Designing a minibinder for the Immunity MXAN-0049 protein

The target is the Immunity MXAN-0049 protein domain-containing protein from Gammaproteobacteria.

Target sequence: MKGVIRTFMPVPREGFELCHPRDPSAFEVVNSLVDGNPRSGSWVPLGVQIVNSEYGKHLHVSNAPWMTAGCLVFDQRALDKIGSVLLSAGELLPLDCSERNVWAFNPTAVLPCLDEASSSVLRTDSGRIFHVSKYSMKEDVVAGHLLYKCDAFRVSPVFMNQGFIDAWHSADLAGLEFDQVWSNE

Starting binder sequence: MFKEILKKYFDEKLYSVLSEIFFQIDDADEIIEEFKDEIEKILEEAKKKEEKSIKEIKSDILDVLEKR

Predicted complex (target, then binder):
């Protein structure tokens, strides 16, 4: 019996905290550093801030305050609950945040997983993919990976399997939702 | 032009949307110039309404870019 494989992308839950670099230009740098290359041996924490209000309204505490789909940030409670799961799939790189302890996630697996012929993609003039409106993944490449990136993007989102989704929910963490973008079924 | 738009929205959720889309693109200034009026309209409406989600705003911008 073949197992069901599903691929998800993270989405921020509305009304929950964001995480921004203190320097506007560091946003691009942080996204380029969480690229699967080992960073922990030479890592210097980048300055970030938690955004806990927006348009005069209080934002709820997020255990993954949103930066981008490519640079997930996790707080201390997330690390306490699912840190071993995250470390099985990558590195946790501390950020310099005065509000509370947070880490950027750098996945180890950067996979040739997008089936470009079966996917609906938008490309720049240079031919690089900048958006995928319909995902088709290579089943044998993604199988068994909890969290991974795709080598087809300049800055890949973090993709996740059902096992990660279940771990997040079982840990009763808040601030993320997940969109299923593909399955083998 | 891209960096100027980023500075304008730095303290808002629009900053992360703009960064996610346009850091993928080598020629962001050319694409932004091509669709400037449509992109700025989306951003100002999203800021004015305050109710659009990051996902919705991202989708609106990507719909404009699909015209390419």
């Amino acid at each position: 019996m073949k197992g069901v494989i599903r691929t998800f992308m993270p989405v921020p839950r509305e009304g929950f905290e964001l995480c921004h670099p203190r320097d506007p230009s560091a946003f691009e740098v942080v996204n380029s550093l969480v690229d699967g290359n080992p960073r922990s041996g030479s890592w210097v924490p980048l300055g970030v801030q938690i955004v806990n209000s927006e348009y005069g309204k209080h934002l709820h505490v997020s255990n993954a305050p949103w930066m981008t789909a490519g640079c997930l940030v996790f707080d201390q409670r997330a690390l306490d609950k699912i840190g071993s799961v995250l470390l099985s799939a990558g590195e946790l790189l501390p950020l310099d945040c005065s509000e509370r302890n947070v880490w950027a996630f750098n996945p180890t697996a950067v996979l040739p997983c997008l089936d470009e012929a079966s996917s609906s993609v938008l490309r720049t003039d240079s031919g690089r993919i900048f958006h995928v409106s319909k995902y088709s993944m290579k089943e044998d490449v993604v199988a068994g990976h909890l969290l991974y990136k795709c080598d087809a993007f300049r800055v890949s989102p973090v993709f996740m399997n059902q096992g990660f989704i279940d771990a997040w929910h079982s840990a009763d963490l808040a601030g993320l939702e997940f969109d299923q973008v593909w399955s083998n079924e | 032009m891209f960096k100027e738009i980023l500075k304008k929205y730095f303290d808002e959720k629009l900053y992360s949307v703009l960064s996610e889309i346009f850091f993928q693109i080598d020629d962001a200034d050319e694409i932004i110039e091509e669709f400037k009026d449509e992109i700025e309209k989306i951003l100002e409406e999203a800021k004015k309404k305050e109710e659009k989600s990051i996902k919705e705003i991202k989708s609106d911008i990507l719909d404009v870019l699909e015209k390419r």

However plausible they look, the structures and binding effects described here are all computed predictions, not measurements.

What's the likely effect of F10Y? Likely no real change in binding. In a binder loop, Phe10 rests against the target's Arg22 and Pro24. Tyrosine keeps Pro24 and hydrogen-bonds to target residues His20, Pro21 and Gln49. Such bonds may only repay the cost of displacing water, and the working design keeps Phe10.

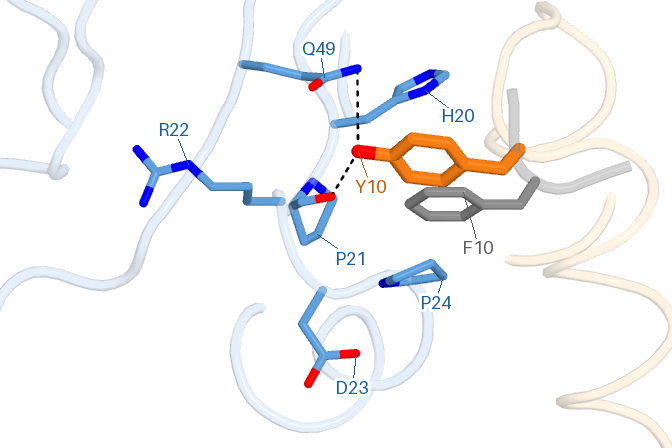
F10Y, with the old side chain gray, the new one orange, and target residues including His20, Pro21, Pro24 and Gln49 blue. Throughout, dashed lines are the polar contacts of just the one model drawn; a bond that most other predictions lack is treated as absent in the text.

How does binding shift, if at all, with E12P? It is predicted to shift upward. Glu12, in the binder's second helix, only grazes the target, whereas proline nestles against target residues Leu18, His20 and Val51. Its compact ring seems to suit this largely nonpolar patch, and binder Lys13 also gains a salt bridge to target Glu54. E12P joins the working design.

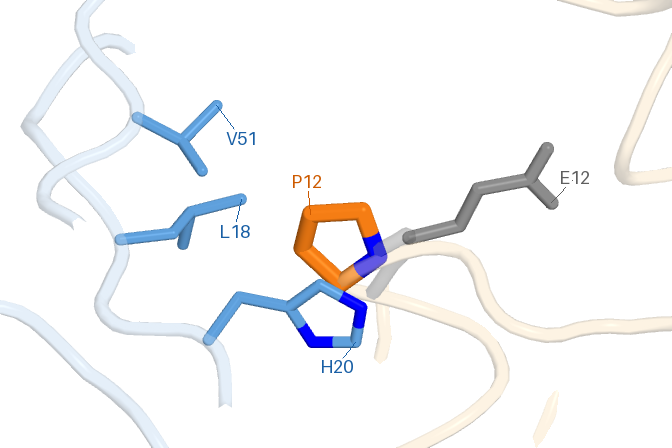
E12P beside target Leu18, His20 and Val51, with the old binder laid onto the new pose.

Should D11S be avoided? Not necessarily; it is predicted to be neutral. The binder's loop residue Asp11 hardly meets the target, while serine hydrogen-bonds to target Glu54 and Tyr55. But the pose moves, and binder Phe10 loses contact with target His20 and Pro24, which may cancel the gain. Asp11 stays.

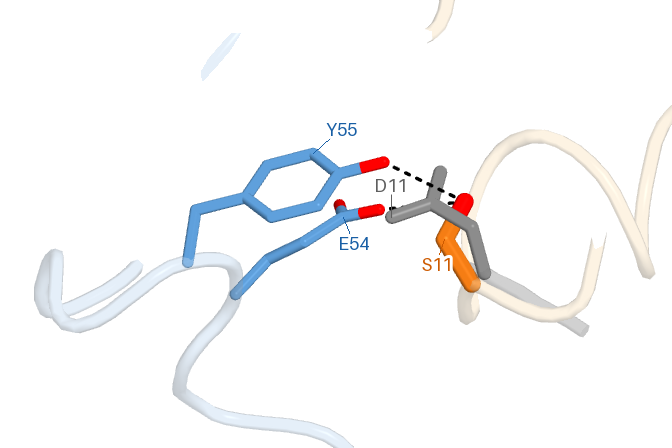
D11S beside target Glu54 and Tyr55, with the old binder laid onto the new pose.

What is P12D likely to do? It likely weakens binding. Aspartate gives up proline's fit against target Leu18, His20 and Val51, and only brushes His20. Both acidic residues tried here fare worse than proline, suggesting that this patch prefers nonpolar contact. Pro12 stays.

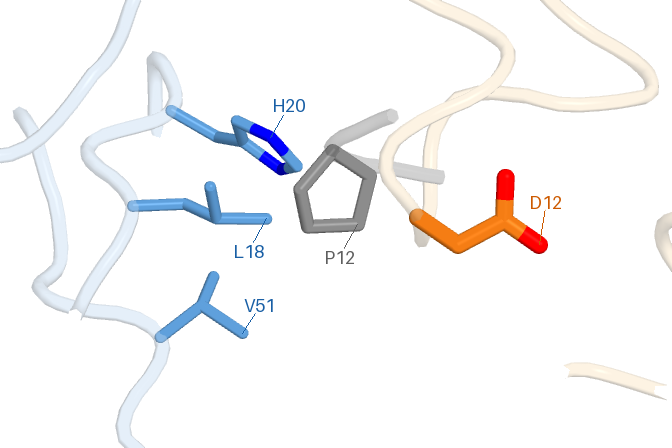
P12D with target Leu18, His20 and Val51.

Which way, if any, does binding move with A46F? It is predicted to fall sharply. In the binder's third helix, alanine and phenylalanine alike make only glancing contact with target Tyr55, so the local contacts don't explain the drop. The bulky ring may disturb the binder's own packing, and binder Leu62 does lose contact with target Phe130. Ala46 stays.

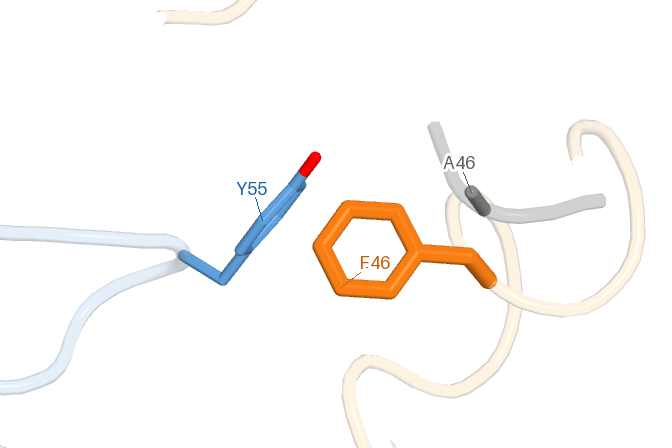
A46F with target Tyr55.

Should L65N be avoided? Yes, predicted binding drops steeply. Leu65, in the binder's fourth helix, lies against target Phe130. The asparagine variant cannot be placed reliably on the target, so its contacts are unknown, but a polar amide is plausibly a poor substitute for leucine beside an aromatic ring. Leu65 stays.

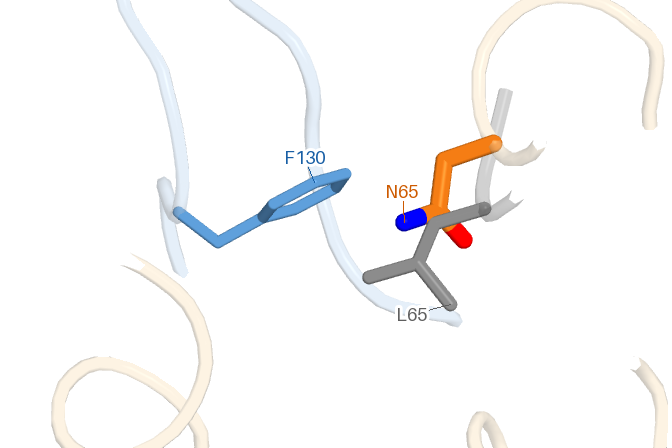
L65N with target Phe130.

What's the likely effect of K55Q? Binding likely stays about the same. In the working design, Lys55 of the fourth helix scarcely reaches target Asp179, and glutamine merely skims target Val11 and Pro12. Neither appears to contribute much, and Lys55 is kept.

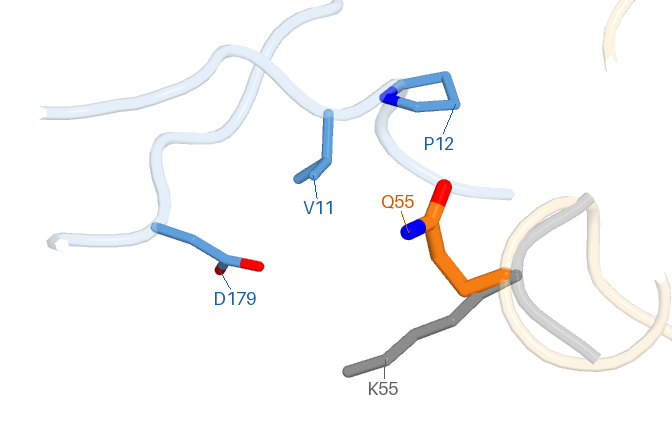
K55Q with target Val11, Pro12 and Asp179.

Does binding shift with S19M? It shifts upward in the prediction. In the binder's second helix, serine lightly touches target Asn31 and Thr68, and methionine touches target Phe27 and Thr68 just as lightly. Binder Leu6 gains contact with target Phe27, while binder Lys7 leaves target Pro24. These contacts don't clearly explain the gain, though methionine's greater preference for helices may help. S19M is carried forward.

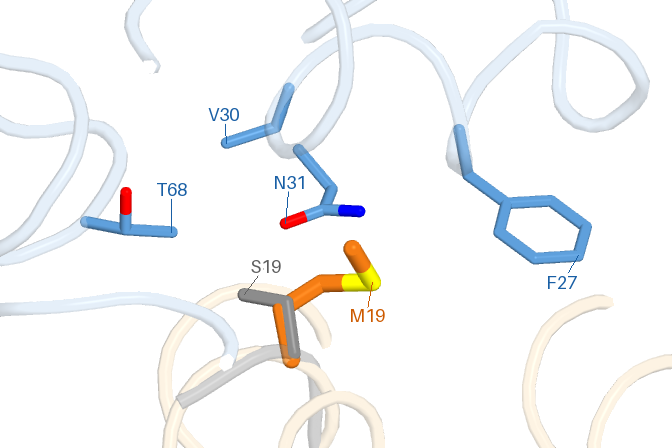
S19M with target Phe27, Val30, Asn31 and Thr68.

Is D26Y a change to avoid? Yes, binding is expected to drop. From a binder loop, Asp26 forms salt bridges with target Arg128 and Arg154. Tyrosine lies against both arginines but has no negative charge to offer them, a loss that probably outweighs the new contacts nearby. Asp26 stays.

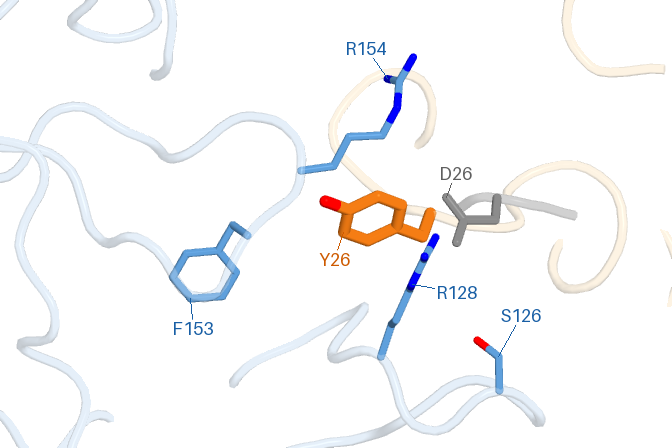
D26Y with target Ser126, Arg128, Phe153 and Arg154.

What is L62I likely to do? It likely strengthens binding. In the binder's fourth helix, both leucine and isoleucine sit against target Phe130 and His131. The partners are unchanged and so don't explain the gain, although isoleucine's different branching may fit them more snugly. L62I enters the working design.

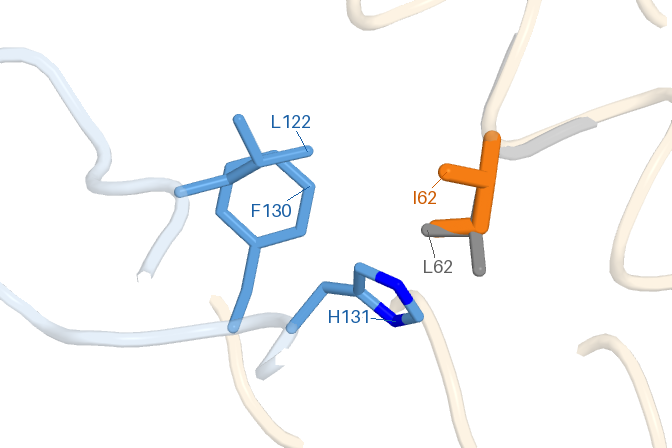
L62I with target Leu122, Phe130 and His131.

How does binding respond, if at all, to I54F? Predicted binding goes down. Ile54, in the binder's fourth helix, only skirts the target, while phenylalanine presses against target Pro12, Glu14, Leu18 and Trp66. Elsewhere, however, binder Lys3 and Leu6 lose target Phe27, and Lys3 loses its salt bridge to target Glu28. The larger ring may win local contact at the first helix's expense. Ile54 stays.

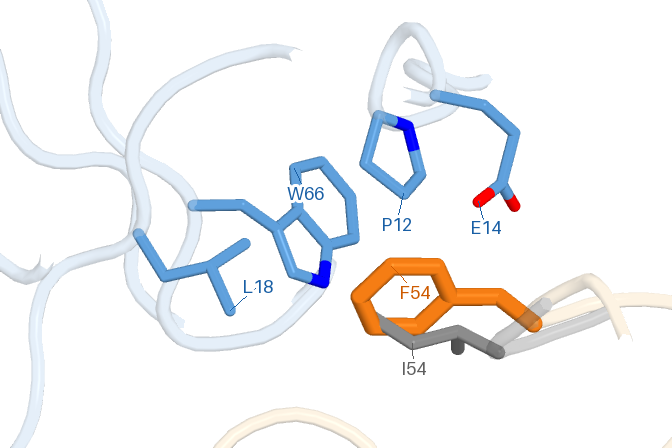
I54F with target Pro12, Glu14, Leu18 and Trp66.

Should I25F be avoided? Not necessarily; the computed effect is neutral. Either side chain at this binder loop position meets target Thr124 and Phe130. The variant adds a backbone hydrogen bond to target Arg154, but binder Tyr15 loses its bond to target Asn31, perhaps an even trade. Ile25 is kept.

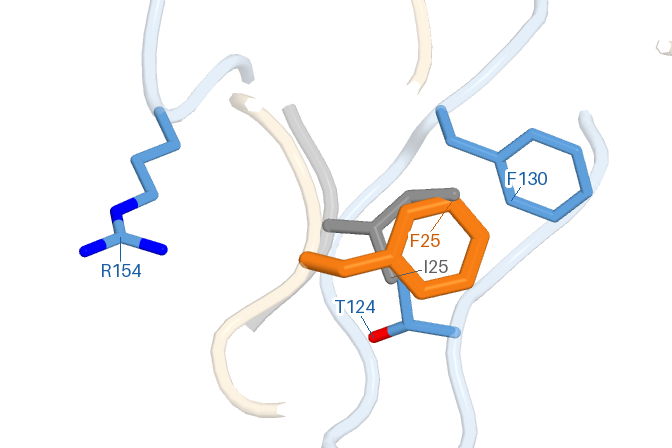
I25F with target Thr124, Phe130 and Arg154.

What's the likely effect of K3E? Likely little difference in binding. Lys3, in the binder's first helix, leans on target Phe27 and pairs with target Glu28. Glutamate keeps the Phe27 contact and loses the salt bridge, which suggests that this charge pair matters little. Lys3 stays.

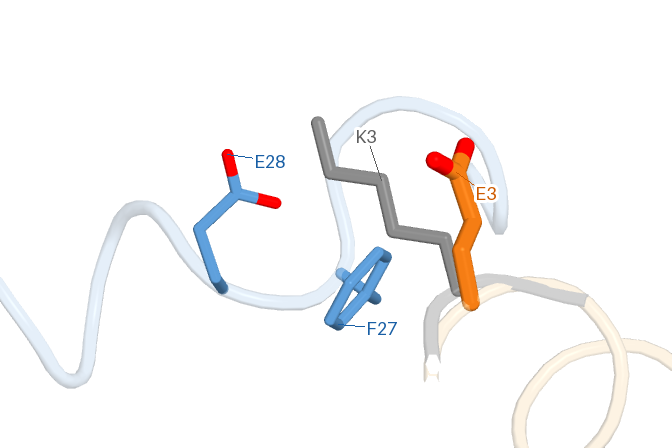
K3E with target Phe27 and Glu28.

How does binding shift, if at all, with S16M? It is predicted to shift far downward. Ser16, in the binder's second helix, hydrogen-bonds to target Trp66 and the backbone of target Met67. Methionine trades these bonds for packing against target Leu18 and Trp66, and binder Tyr15 loses its bond to the backbone of target Phe27. The site seems to need a small polar side chain, and Ser16 stays.

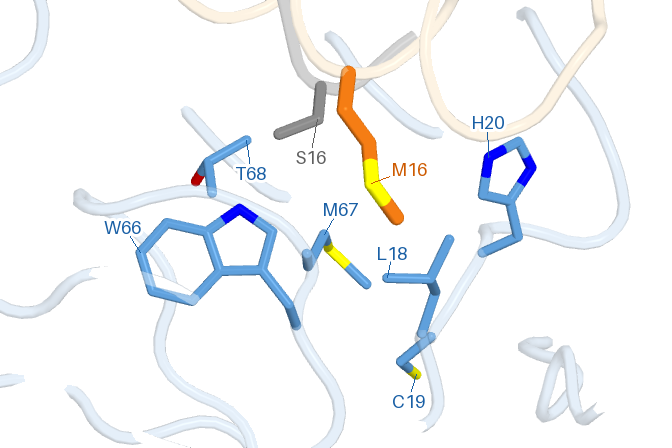
S16M with target residues including Leu18, Trp66 and Met67.

Is Y15L a change to avoid? Yes, it brings a large predicted loss of binding. Tyr15, in the binder's second helix, fits among target His20, Pro21, Phe27 and Met67, and hydrogen-bonds to the target's Asn31 and Phe27 backbone. Leucine retains only the packing with His20 and Phe27. Both ring and hydroxyl may matter, though this variant cannot separate them. Tyr15 stays.

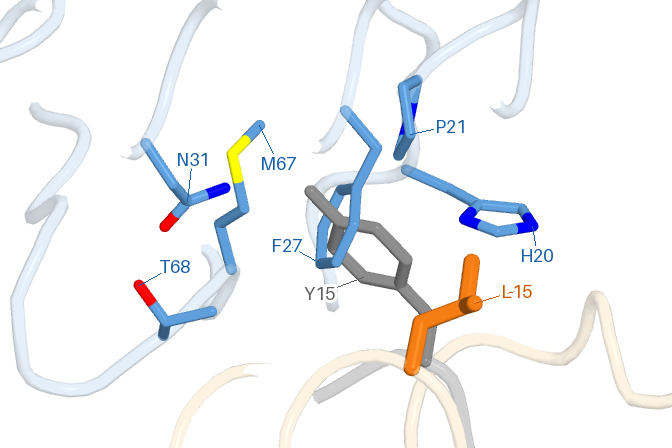
Y15L with target residues including His20, Pro21, Phe27, Asn31 and Met67.

What is S53T likely to do? It likely leaves binding much as it is. Serine and threonine both rest against target Glu14 from a binder loop, and the added methyl group finds no new partner. Ser53 is kept.

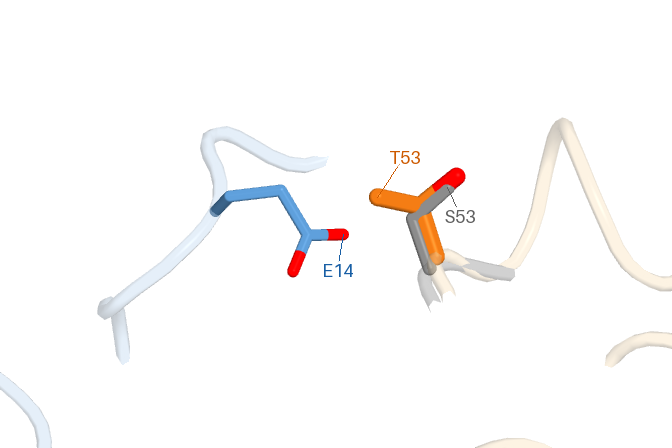
S53T with target Glu14.

Does binding shift with D11E? No real shift is predicted. Binder Asp11 grazes target His20, and the longer glutamate only grazes target His20 and Tyr55. Together with the serine variant, this suggests a tolerant loop position. Asp11 stays.

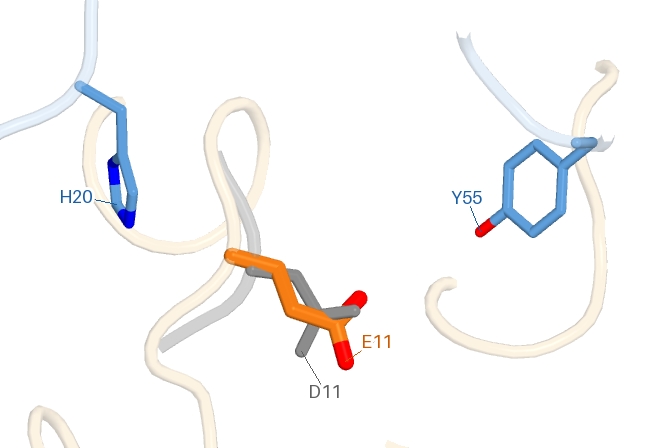
D11E with target His20 and Tyr55.

Should K13R be avoided? Not necessarily; it is expected to be neutral. In the binder's second helix, lysine and arginine both form salt bridges with target Glu14 and Glu54, so either positive side chain appears to serve. Lys13 stays.

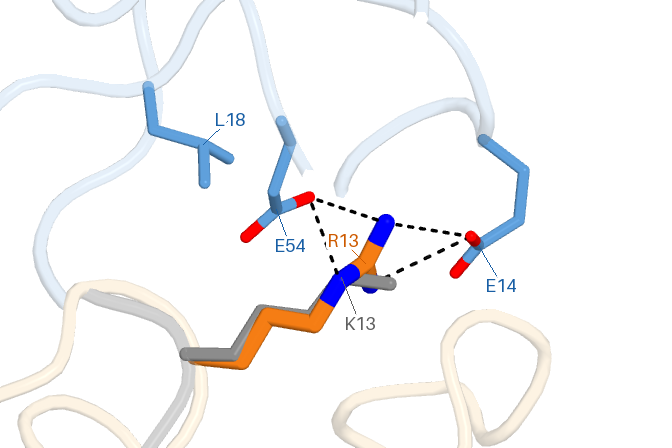
K13R with target Glu14, Leu18 and Glu54.

The best design overall carries E12P, S19M and L62I. It is predicted to bind far better than the starting binder, with a confidently modelled interface.

Final binder sequence: MFKEILKKYFDPKLYSVLMEIFFQIDDADEIIEEFKDEIEKILEEAKKKEEKSIKEIKSDIIDVLEKR

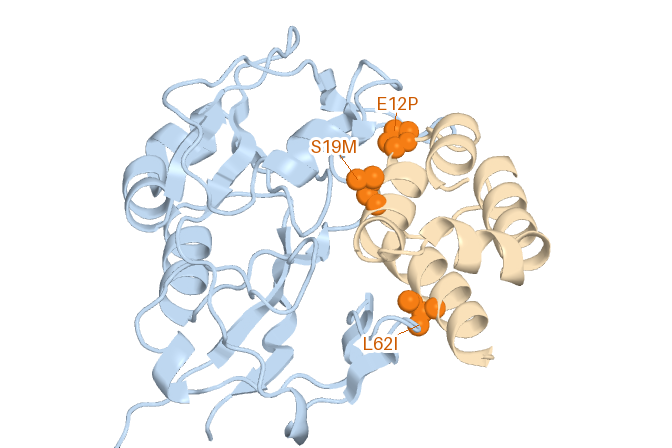
The whole final complex, with the target pale blue, the binder pale orange and the side chains that differ from the start as orange spheres.

The predictions favor a binder whose second helix fits the target closely. That means proline rather than an acidic residue at position 12, against target Leu18, His20 and Val51; tyrosine at 15, for packing and hydrogen bonds around target Phe27 and Asn31; and a small polar serine at 16, beside target Trp66 and Met67. Methionine is preferred to serine at 19, where in the final model it rests against target Glu28 and Asn31.

Around target Phe130, the predictions favor branched nonpolar side chains, the binder's Ile62 and Leu65, and facing target Arg128 and Arg154 they favor a negative charge at binder position 26. Binder positions 3, 10, 11, 13, 25, 53 and 55 tolerate the changes tried. The changes to avoid are added bulk at 16, 46 or 54, leucine at 15, a polar residue at 65 and an uncharged ring at 26, even where the variant appears to gain contacts.